Mutating a nanobody against a Streptomyces RelE family toxin

The target was a type II toxin-antitoxin system RelE family toxin from Streptomyces, possibly a single domain of it.

Target sequence: MASTPRFTTTAQSALHALSPDVLQRYWTEIQSIAADPYGKGRPLRGIEDPYDRVLSFGDGWIRYSVRPLEEPEVLITDLDWYTL

Starting nanobody, numbered sequentially along the chain: QVQLQESGGGLVQAGGSLTLSCAVSGLPSSIKNMGWFRQAPGKEREFVAAISRIVGKIYYTDSVKGRFTISRDNAKNTVFLQMNSLKPEDTAVYYCAARESPRSTDITKLEAVSYWGQGTQVTVSS

Backbone model:
Amino acid sequence: MASTPRFTTTAQSALHALSPDVLQRYWTEIQSIAADPYGKGRPLRGIEDPYDRVLSFGDGWIRYSVRPLEEPEVLITDLDWYTL
Amino acid sequence: QVQLQESGGGLVQAGGSLTLSCAVSGLPSSIKNMGWFRQAPGKEREFVAAISRIVGKIYYTDSVKGRFTISRDNAKNTVFLQMNSLKPEDTAVYYCAARESPRSTDITKLEAVSYWGQGTQVTVSS
Repeated sequence: MASTPRFTTTAQSALHALSPDVLQRYWTEIQSIAADPYGKGRPLRGIEDPYDRVLSFGDGWIRYSVRPLEEPEVLITDLDWYTL
Repeated sequence: QVQLQESGGGLVQAGGSLTLSCAVSGLPSSIKNMGWFRQAPGKEREFVAAISRIVGKIYYTDSVKGRFTISRDNAKNTVFLQMNSLKPEDTAVYYCAARESPRSTDITKLEAVSYWGQGTQVTVSS
């Protein structure tokens, strides 16, 4: 189990721009990352860097980093959501 | 200093093919996707295709699906639009575009584009 996730300024700005329904979905996905930081998402740049990760879902994604501590620390670094 | 430079436009017969390129320099990390818009004479600029920068998700407007392919070469910071089975109605100035918007927004909206290229003319003759 990870500690409470932290957010970069970039990630905070992105969250504040989301509509309420999309934001609720993002909080659910962020909680799932915190509950299982290495089991969720995938390494963004491949298996050689397991710490810079991305979780994709529907039309959105979350980028996060995991510090490999006894209690892993999660930093949400960026996110976006698009519809066509 | 963000610079988007299109190339590859020209005159082609209906049914022909062209590949557009967009050379990109100075792109800030805040850019979330890149893509192409086009503007025919007397019409509004319209969305054609986009590719998300982080996850590589691809989007097309309906009228080009199956005919156009967007791709990128991260090593050269270049975005491509392969246009096949061209029709006269594809005639337009094609603009490379880059977006920073982190919001849940309609990807086709012009107001969310942060940077535009100068455009390259594509003319499809019958």

All structures and binding outcomes here were predicted by computation, and none was measured.

The first step put isoleucine in place of the binder's Arg53 in CDR2, with valine in place of Thr105 and arginine in place of Asp106 in CDR3. The starting design had no reliable pose, so their contacts were unknown. The set was predicted to be neutral. The variant could not be placed with confidence either, and the starting design remained the parent.

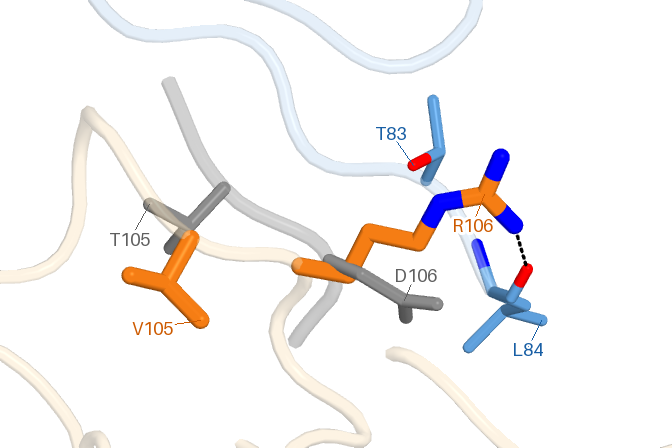
Mutations to Val105 and Arg106 near target Thr83 and Leu84, with the old binder laid onto the new pose (old side chains gray, new ones orange, target residues blue). Only one of the repeated predictions is pictured each time, with dashes for its possible hydrogen bonds; the text counts only contacts that most of the models share.

Next came threonine in place of Ser104, another CDR3 residue with unknown contacts. The rank hardly moved, and the parent stayed. The threonine found no consistent partner, so its extra methyl group apparently added little.

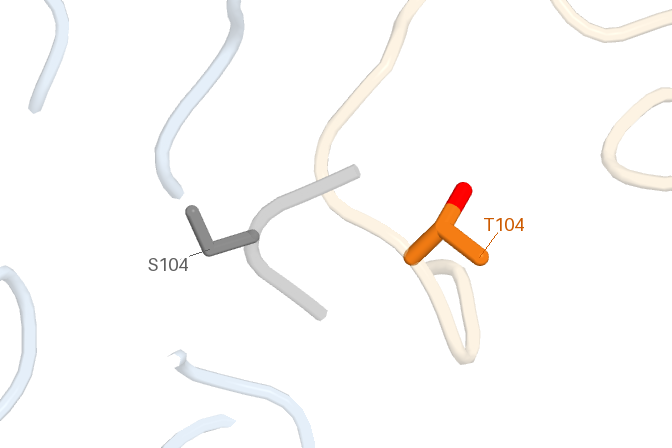
Threonine in place of Ser104, with the old binder laid onto the new pose and no target residue close enough to draw.

Leucine was then tried in place of Ile107, in the same unplaced loop. This variant ranked higher and became the parent. Leu107 packed against the target's Tyr82 and Leu84 and made a backbone-to-backbone hydrogen bond with Thr83. Moving the side-chain branch away from the backbone probably let the loop lie more comfortably along the target's C-terminal tail.

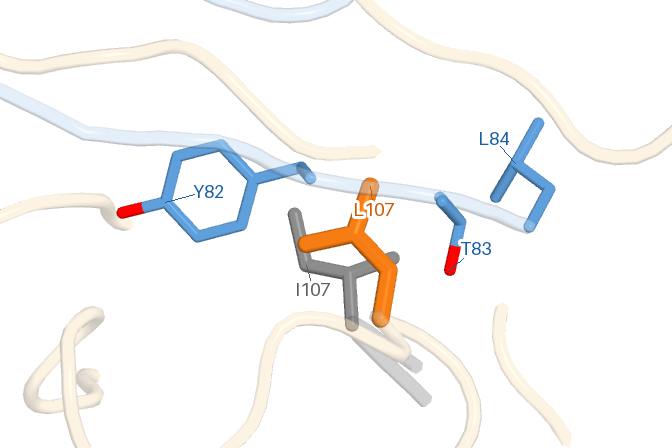
Leucine in place of Ile107, beside target Tyr82, Thr83 and Leu84.

The following step put tyrosine in place of Lys57, asparagine in place of Tyr59 and alanine in place of Pro102. In CDR2, Lys57 had hydrogen-bonded to the backbone of target Gly58 and packed against Asp59, while Tyr59 bonded to the Asp59 backbone and leaned on target Tyr82. Pro102 only grazed target Ala17 and Asp80. The trio was predicted to impair binding and was dropped. The pose became uncertain, perhaps because both CDR2 links to that target loop were changed at once.

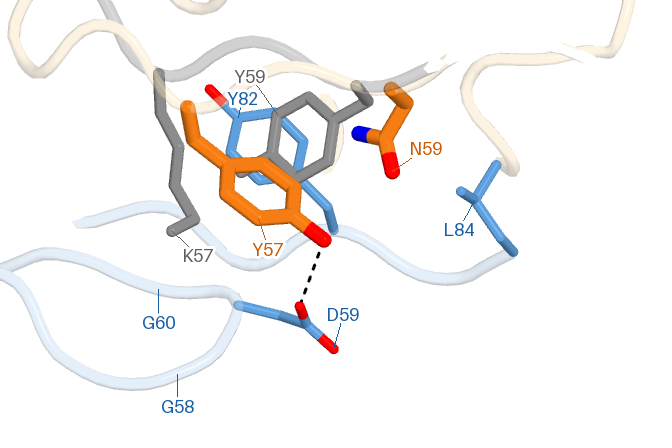
Mutations to Tyr57 and Asn59, with target Gly58, Asp59 and Tyr82.

Another set placed serine at Lys32, leucine at Ile54, arginine at Lys57 and valine at Thr105. Lys32, in CDR1, had formed a salt bridge with target Asp78, and Ile54 had packed against target Leu44 and Trp61. Lys57 met the target's Gly58 and Asp59, while Thr105 rested on its Trp81 and hydrogen-bonded with Thr83. The variant ranked lower and was set aside. It had no dependable pose, and although losing the salt bridge was a plausible cause, any of the mutations could have contributed.

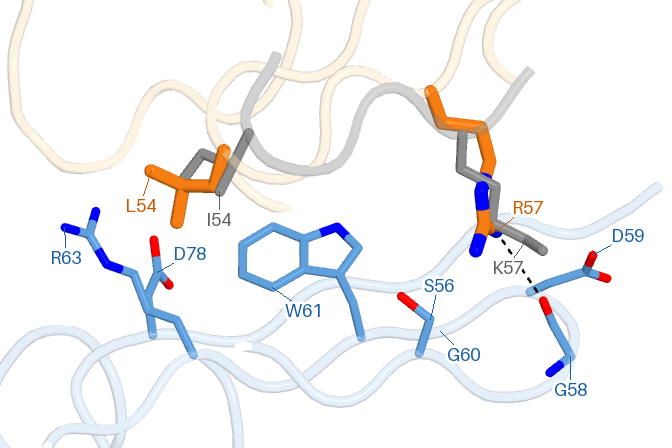
Mutations to Arg57 and Leu54, with target Gly58, Asp59 and Trp61.

Glycine in place of Ser104 removed a side chain that had no lasting target contact. The prediction was neutral, and the parent was retained. Gly104 made a backbone hydrogen bond with target Trp81, and binder Arg103 reached target Ala14 and Asp78, but Thr105 stopped packing against Trp81. The gains and the loss may have cancelled.

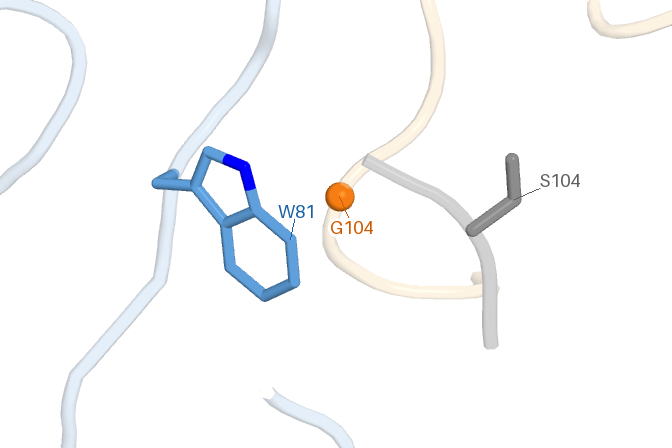
Glycine in place of Ser104, beside target Trp81.

Alanine in place of Val55 shortened a CDR2 residue that had packed against target Val54 and Trp61. It ranked level with the parent and was not adopted. Ala55 kept the Trp61 contact, and its backbone hydrogen-bonded to target Arg42, possibly making up for the lost packing.

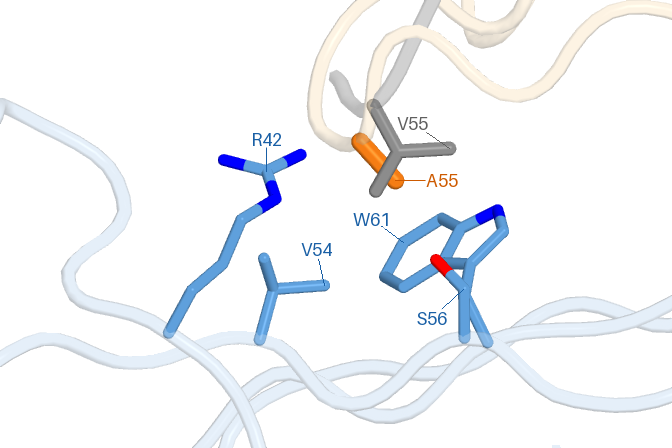
Alanine in place of Val55, with target Arg42, Val54 and Trp61.

The next step introduced aspartate in place of Lys32, arginine in place of Ile54, tryptophan in place of Ser101 and glutamate in place of Asp106. The first two had held the salt bridge to target Asp78 and the packing against Leu44 and Trp61. Ser101 had no regular partner, and Asp106 brushed target Thr83 and Leu84. Together they were predicted to be strongly deleterious, and were discarded. No credible pose emerged. An acid facing acids and a charge on a hydrophobic patch were both suspects.

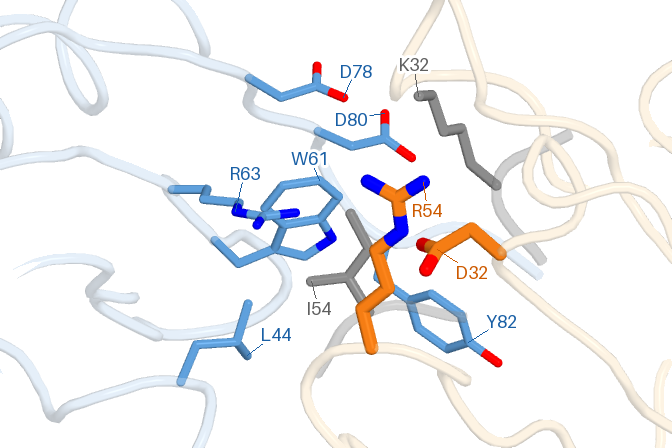
Mutations to Arg54 and Asp32, with target Leu44, Trp61, Asp78 and Asp80.

Isoleucine was then put in place of both Ser101 and Pro102, which had made little or no contact. The pair was predicted to be neutral, leaving the parent unchanged. Ile101 packed against target Ala14, Leu79 and Asp80, and Ile102 against Ser13. Binder Lys57 gained a salt bridge to target Asp59, but Val55 and Tyr59 gave up contacts, which may have offset the gains.

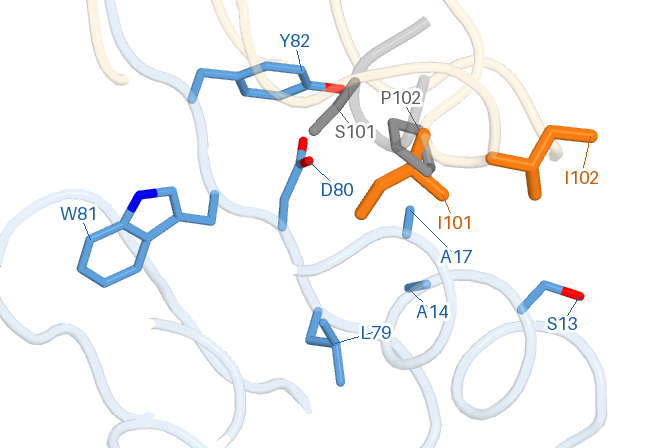
Mutations to Ile101 and Ile102, with target Ser13, Ala14, Leu79 and Asp80.

A further step put arginine in place of both Lys32 and Pro102, isoleucine in place of Val55 and serine in place of Thr108. Lys32 had paired with target Asp78, and Pro102 had skimmed Ala17 and Asp80. Val55 had packed against target Val54 and Trp61, and Thr108 against Leu84. Predicted binding improved, and all four were carried forward. Arg32 bridged both Asp78 and Asp80, as its broad guanidinium group is suited to do. Ile55 added packing against target Leu44 and a backbone bond to Arg42, whereas Arg102 made only glancing contacts and Ser108 none that lasted. The first two looked the likeliest contributors, though neither was tested alone.

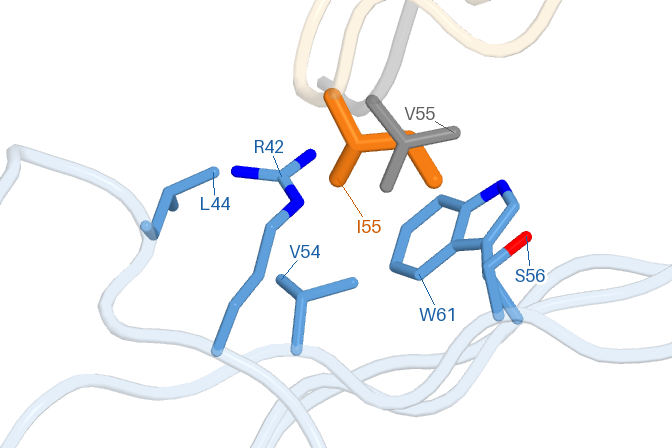
Isoleucine in place of Val55, with target Arg42, Leu44, Val54 and Trp61.

Valine in place of Ser52 came with phenylalanine in place of Arg99. The old residues had lightly touched target Trp61 and Tyr82, respectively. This pair ranked higher and gave the new parent. Val52 packed against Tyr82, as binder Asn33 now did too, while Phe99 had no steady partner. A snugger nonpolar seat for the tyrosine ring could explain the gain, though an indirect effect of Phe99 was also possible.

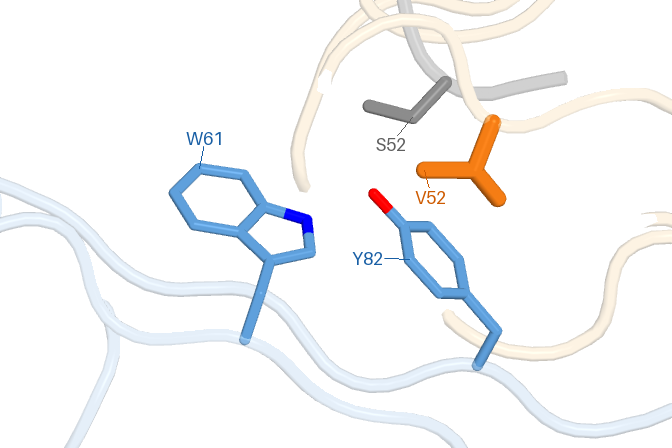
Valine in place of Ser52, with target Trp61 and Tyr82.

In CDR3, glutamate then went in place of Asp106, isoleucine in place of Leu107 and glutamine in place of Ser108. Leu107 had packed against target Tyr82 and paired backbones with Thr83, while its neighbours only grazed the tail. The variant ranked far lower and was rejected. Ile107 and Gln108 still packed against the tail, but the Thr83 bond was gone, along with contacts that binder Arg102 had by now made with target Ala14, Asp78 and Leu79. This fitted the earlier preference for leucine, without isolating it.

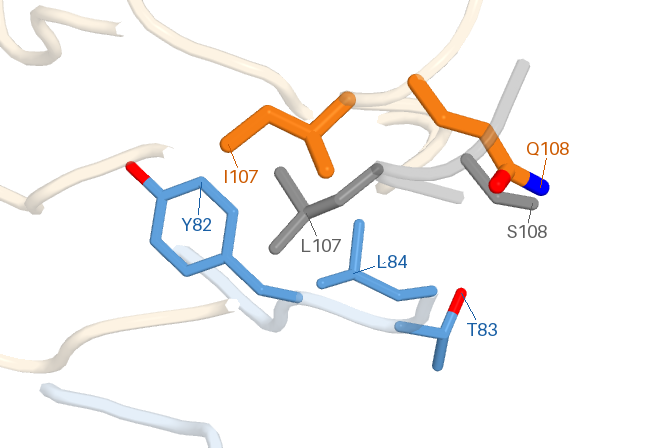
Mutations to Ile107 and Gln108, beside target Tyr82, Thr83 and Leu84.

The next variant had serine in place of Arg32, glycine in place of Arg102 and valine in place of Thr105. Both arginines had formed salt bridges with target Asp78, Arg32 also lying against Trp61 and Arg102 contacting Ala14 and Leu79. Thr105 had engaged target Trp81 and Thr83. The mutations were predicted to be deleterious and were not kept. Ser32 lost touch with the target, Gly102 made only a backbone bond to Asp80, and Val105 bonded through its backbone to Trp81 and Thr83 while packing against Tyr82. These new contacts seemingly could not replace the salt bridges.

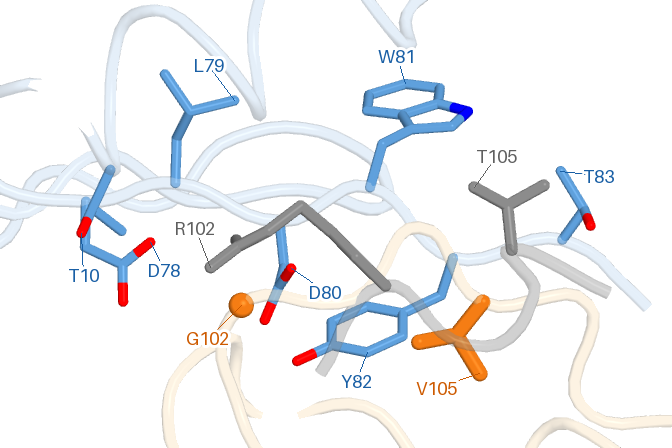
Mutations to Val105 and Gly102, with target Asp78, Asp80, Trp81 and Thr83.

Lysine in place of Arg32 was combined with glutamine in place of Val52, altering the binder's contacts with target Trp61, Asp78 and Tyr82. This was predicted to impair binding severely, so the parent stood. The pose was no longer trustworthy. Since earlier parents had tolerated lysine, suspicion fell more on the longer, polar glutamine beside Tyr82.

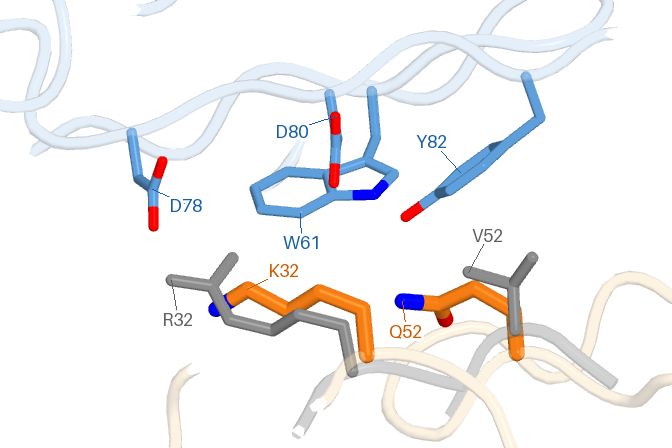
Mutations to Lys32 and Gln52, laid onto the earlier design's pose, with target Trp61, Asp78, Asp80 and Tyr82.

Leucine in place of Ile54 was then paired with glutamate in place of Lys57. Ile54 had packed against target Leu44 and Trp61 and made a backbone bond to Arg42, and Lys57 had formed a salt bridge with target Asp59. The rank fell steeply, and neither mutation was retained. No pose could be assigned with confidence. Repulsion from Asp59 was a reasonable explanation, but Leu54 had also appeared in an earlier lower-ranked variant and might have shared the blame.

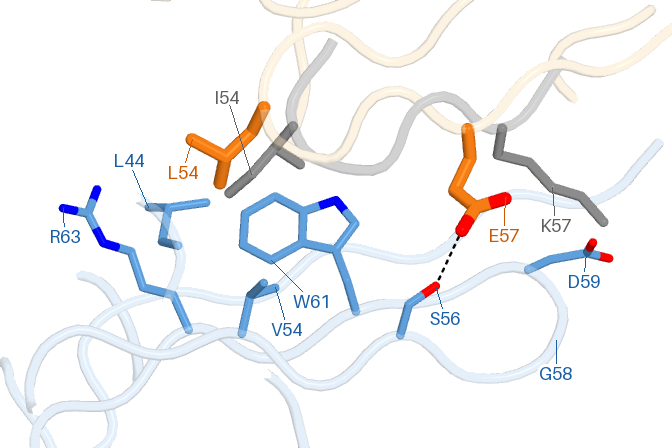
Mutations to Leu54 and Glu57, with target Leu44, Asp59 and Trp61.

Another CDR3 step put tyrosine in place of Arg103, glycine in place of Ser104 and asparagine in place of Asp106. The first two had no persistent contacts, and Asp106 just reached target Thr83 and Leu84. The set was predicted to be strongly beneficial and became the parent. Tyr103 packed against Ala14 and Ala17 on the target's helix and against Trp81. The backbones of Tyr103 and Gly104 bonded to target Asp80, Gly104 also paired with Trp81, and Asn106 packed against Leu84, although Arg102 lost contacts. Glycine alone had been neutral in an earlier parent, so the gain probably needed the aromatic ring, the removal of the acid, or the combination.

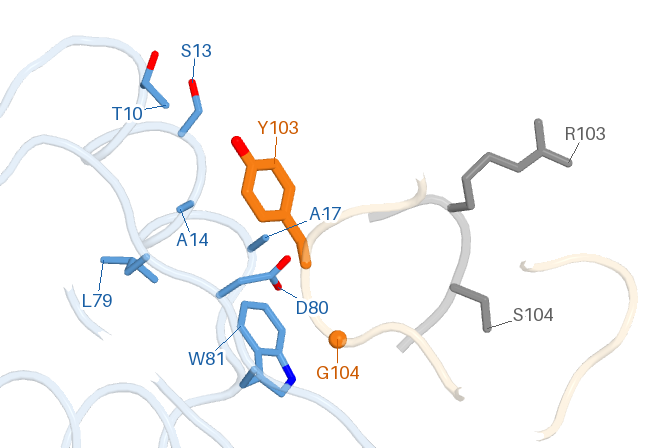
Mutations to Tyr103 and Gly104, with the old binder laid onto the new pose, near target Ala14, Ala17, Asp80 and Trp81.

Leucine in place of Asn33 and tyrosine in place of Ile54 were tried with glycine in place of both Val52 and Tyr103. Asn33 had hydrogen-bonded to target Tyr82, and both it and Val52 packed against that ring. Ile54 had covered target Leu44, Val54 and Trp61, and Tyr103 had lain against Ala14, Ala17 and Trp81. The variant ranked well below the parent and was dropped. Leu33 packed without the hydrogen bond, Gly52 lost contact, Tyr54 only brushed Leu44, and Gly103 kept just its backbone bond to Asp80. Weakening several hydrophobic patches together was the likely cause.

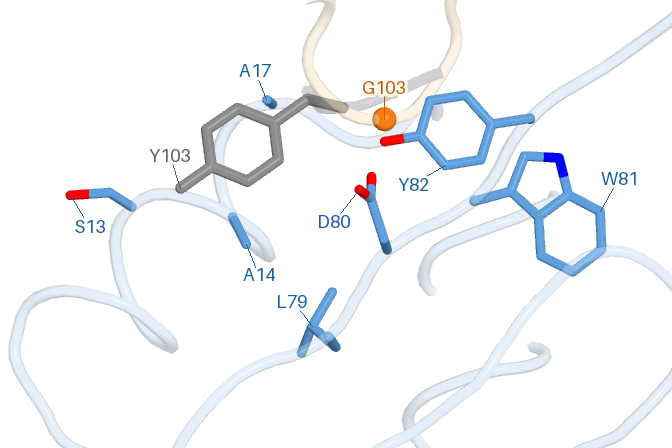
Glycine in place of Tyr103, with target Ala14, Ala17, Asp80 and Trp81.

Aspartate in place of Arg32 reversed the charge of a residue that had packed against target Trp61 and bridged Asp78 and Asp80. On its own, it was predicted to be highly deleterious, and arginine stayed. Asp32 held no stable contact, and packing against target Tyr82 and Trp81 was lost elsewhere in the binder. A short acid was probably repelled by the aspartates, in keeping with the lower rank of every variant that removed this positive charge.

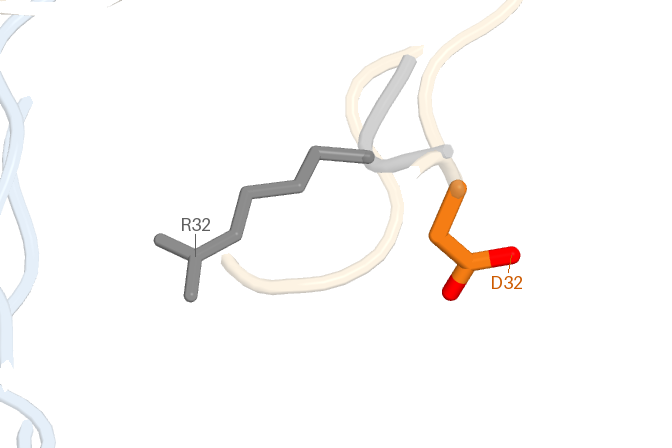
Aspartate in place of Arg32, with the old binder laid onto the new pose and no target residue close enough to draw.

The best design was the parent that acquired Tyr103, Gly104 and Asn106, having already gained Arg32, Val52, Ile55, Phe99, Arg102, Leu107 and Ser108. It ranked far higher than the start and had a confidently predicted interface.

Final sequence: QVQLQESGGGLVQAGGSLTLSCAVSGLPSSIRNMGWFRQAPGKEREFVAAIVRIIGKIYYTDSVKGRFTISRDNAKNTVFLQMNSLKPEDTAVYYCAAFESRYGTNLSKLEAVSYWGQGTQVTVSS

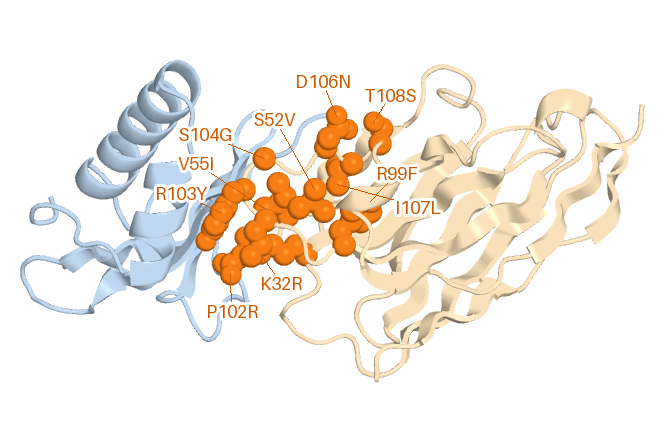
The final complex, with the target pale blue, the binder pale orange and side chains that differ from the start shown as orange spheres.

For this target, the predictions favored positive charges facing its acids: binder Arg32 at Asp78 and Asp80, and Lys57 at Asp59. They favored aliphatic side chains at binder positions 54 and 55 over the target's Leu44, Val54 and Trp61, and a ring of contacts around its Tyr82 from binder Asn33, Val52, Tyr59 and Leu107. In CDR3, they favored an aromatic residue at 103 against target Ala14, Ala17 and Trp81, followed by a backbone able to hydrogen-bond along target Asp80 to Thr83. Leucine was preferred to isoleucine at 107, and binder Phe47, Tyr59, Asn106 and Ser108 enclosed the target's terminal Leu84.

The clearest thing to avoid was an acid at binder position 32. On the weaker evidence of combined mutations, the predictions also disfavored an acid at 57, a charged or aromatic residue at 54, a long polar one at 52, and cutting 52 and 103 back to glycine.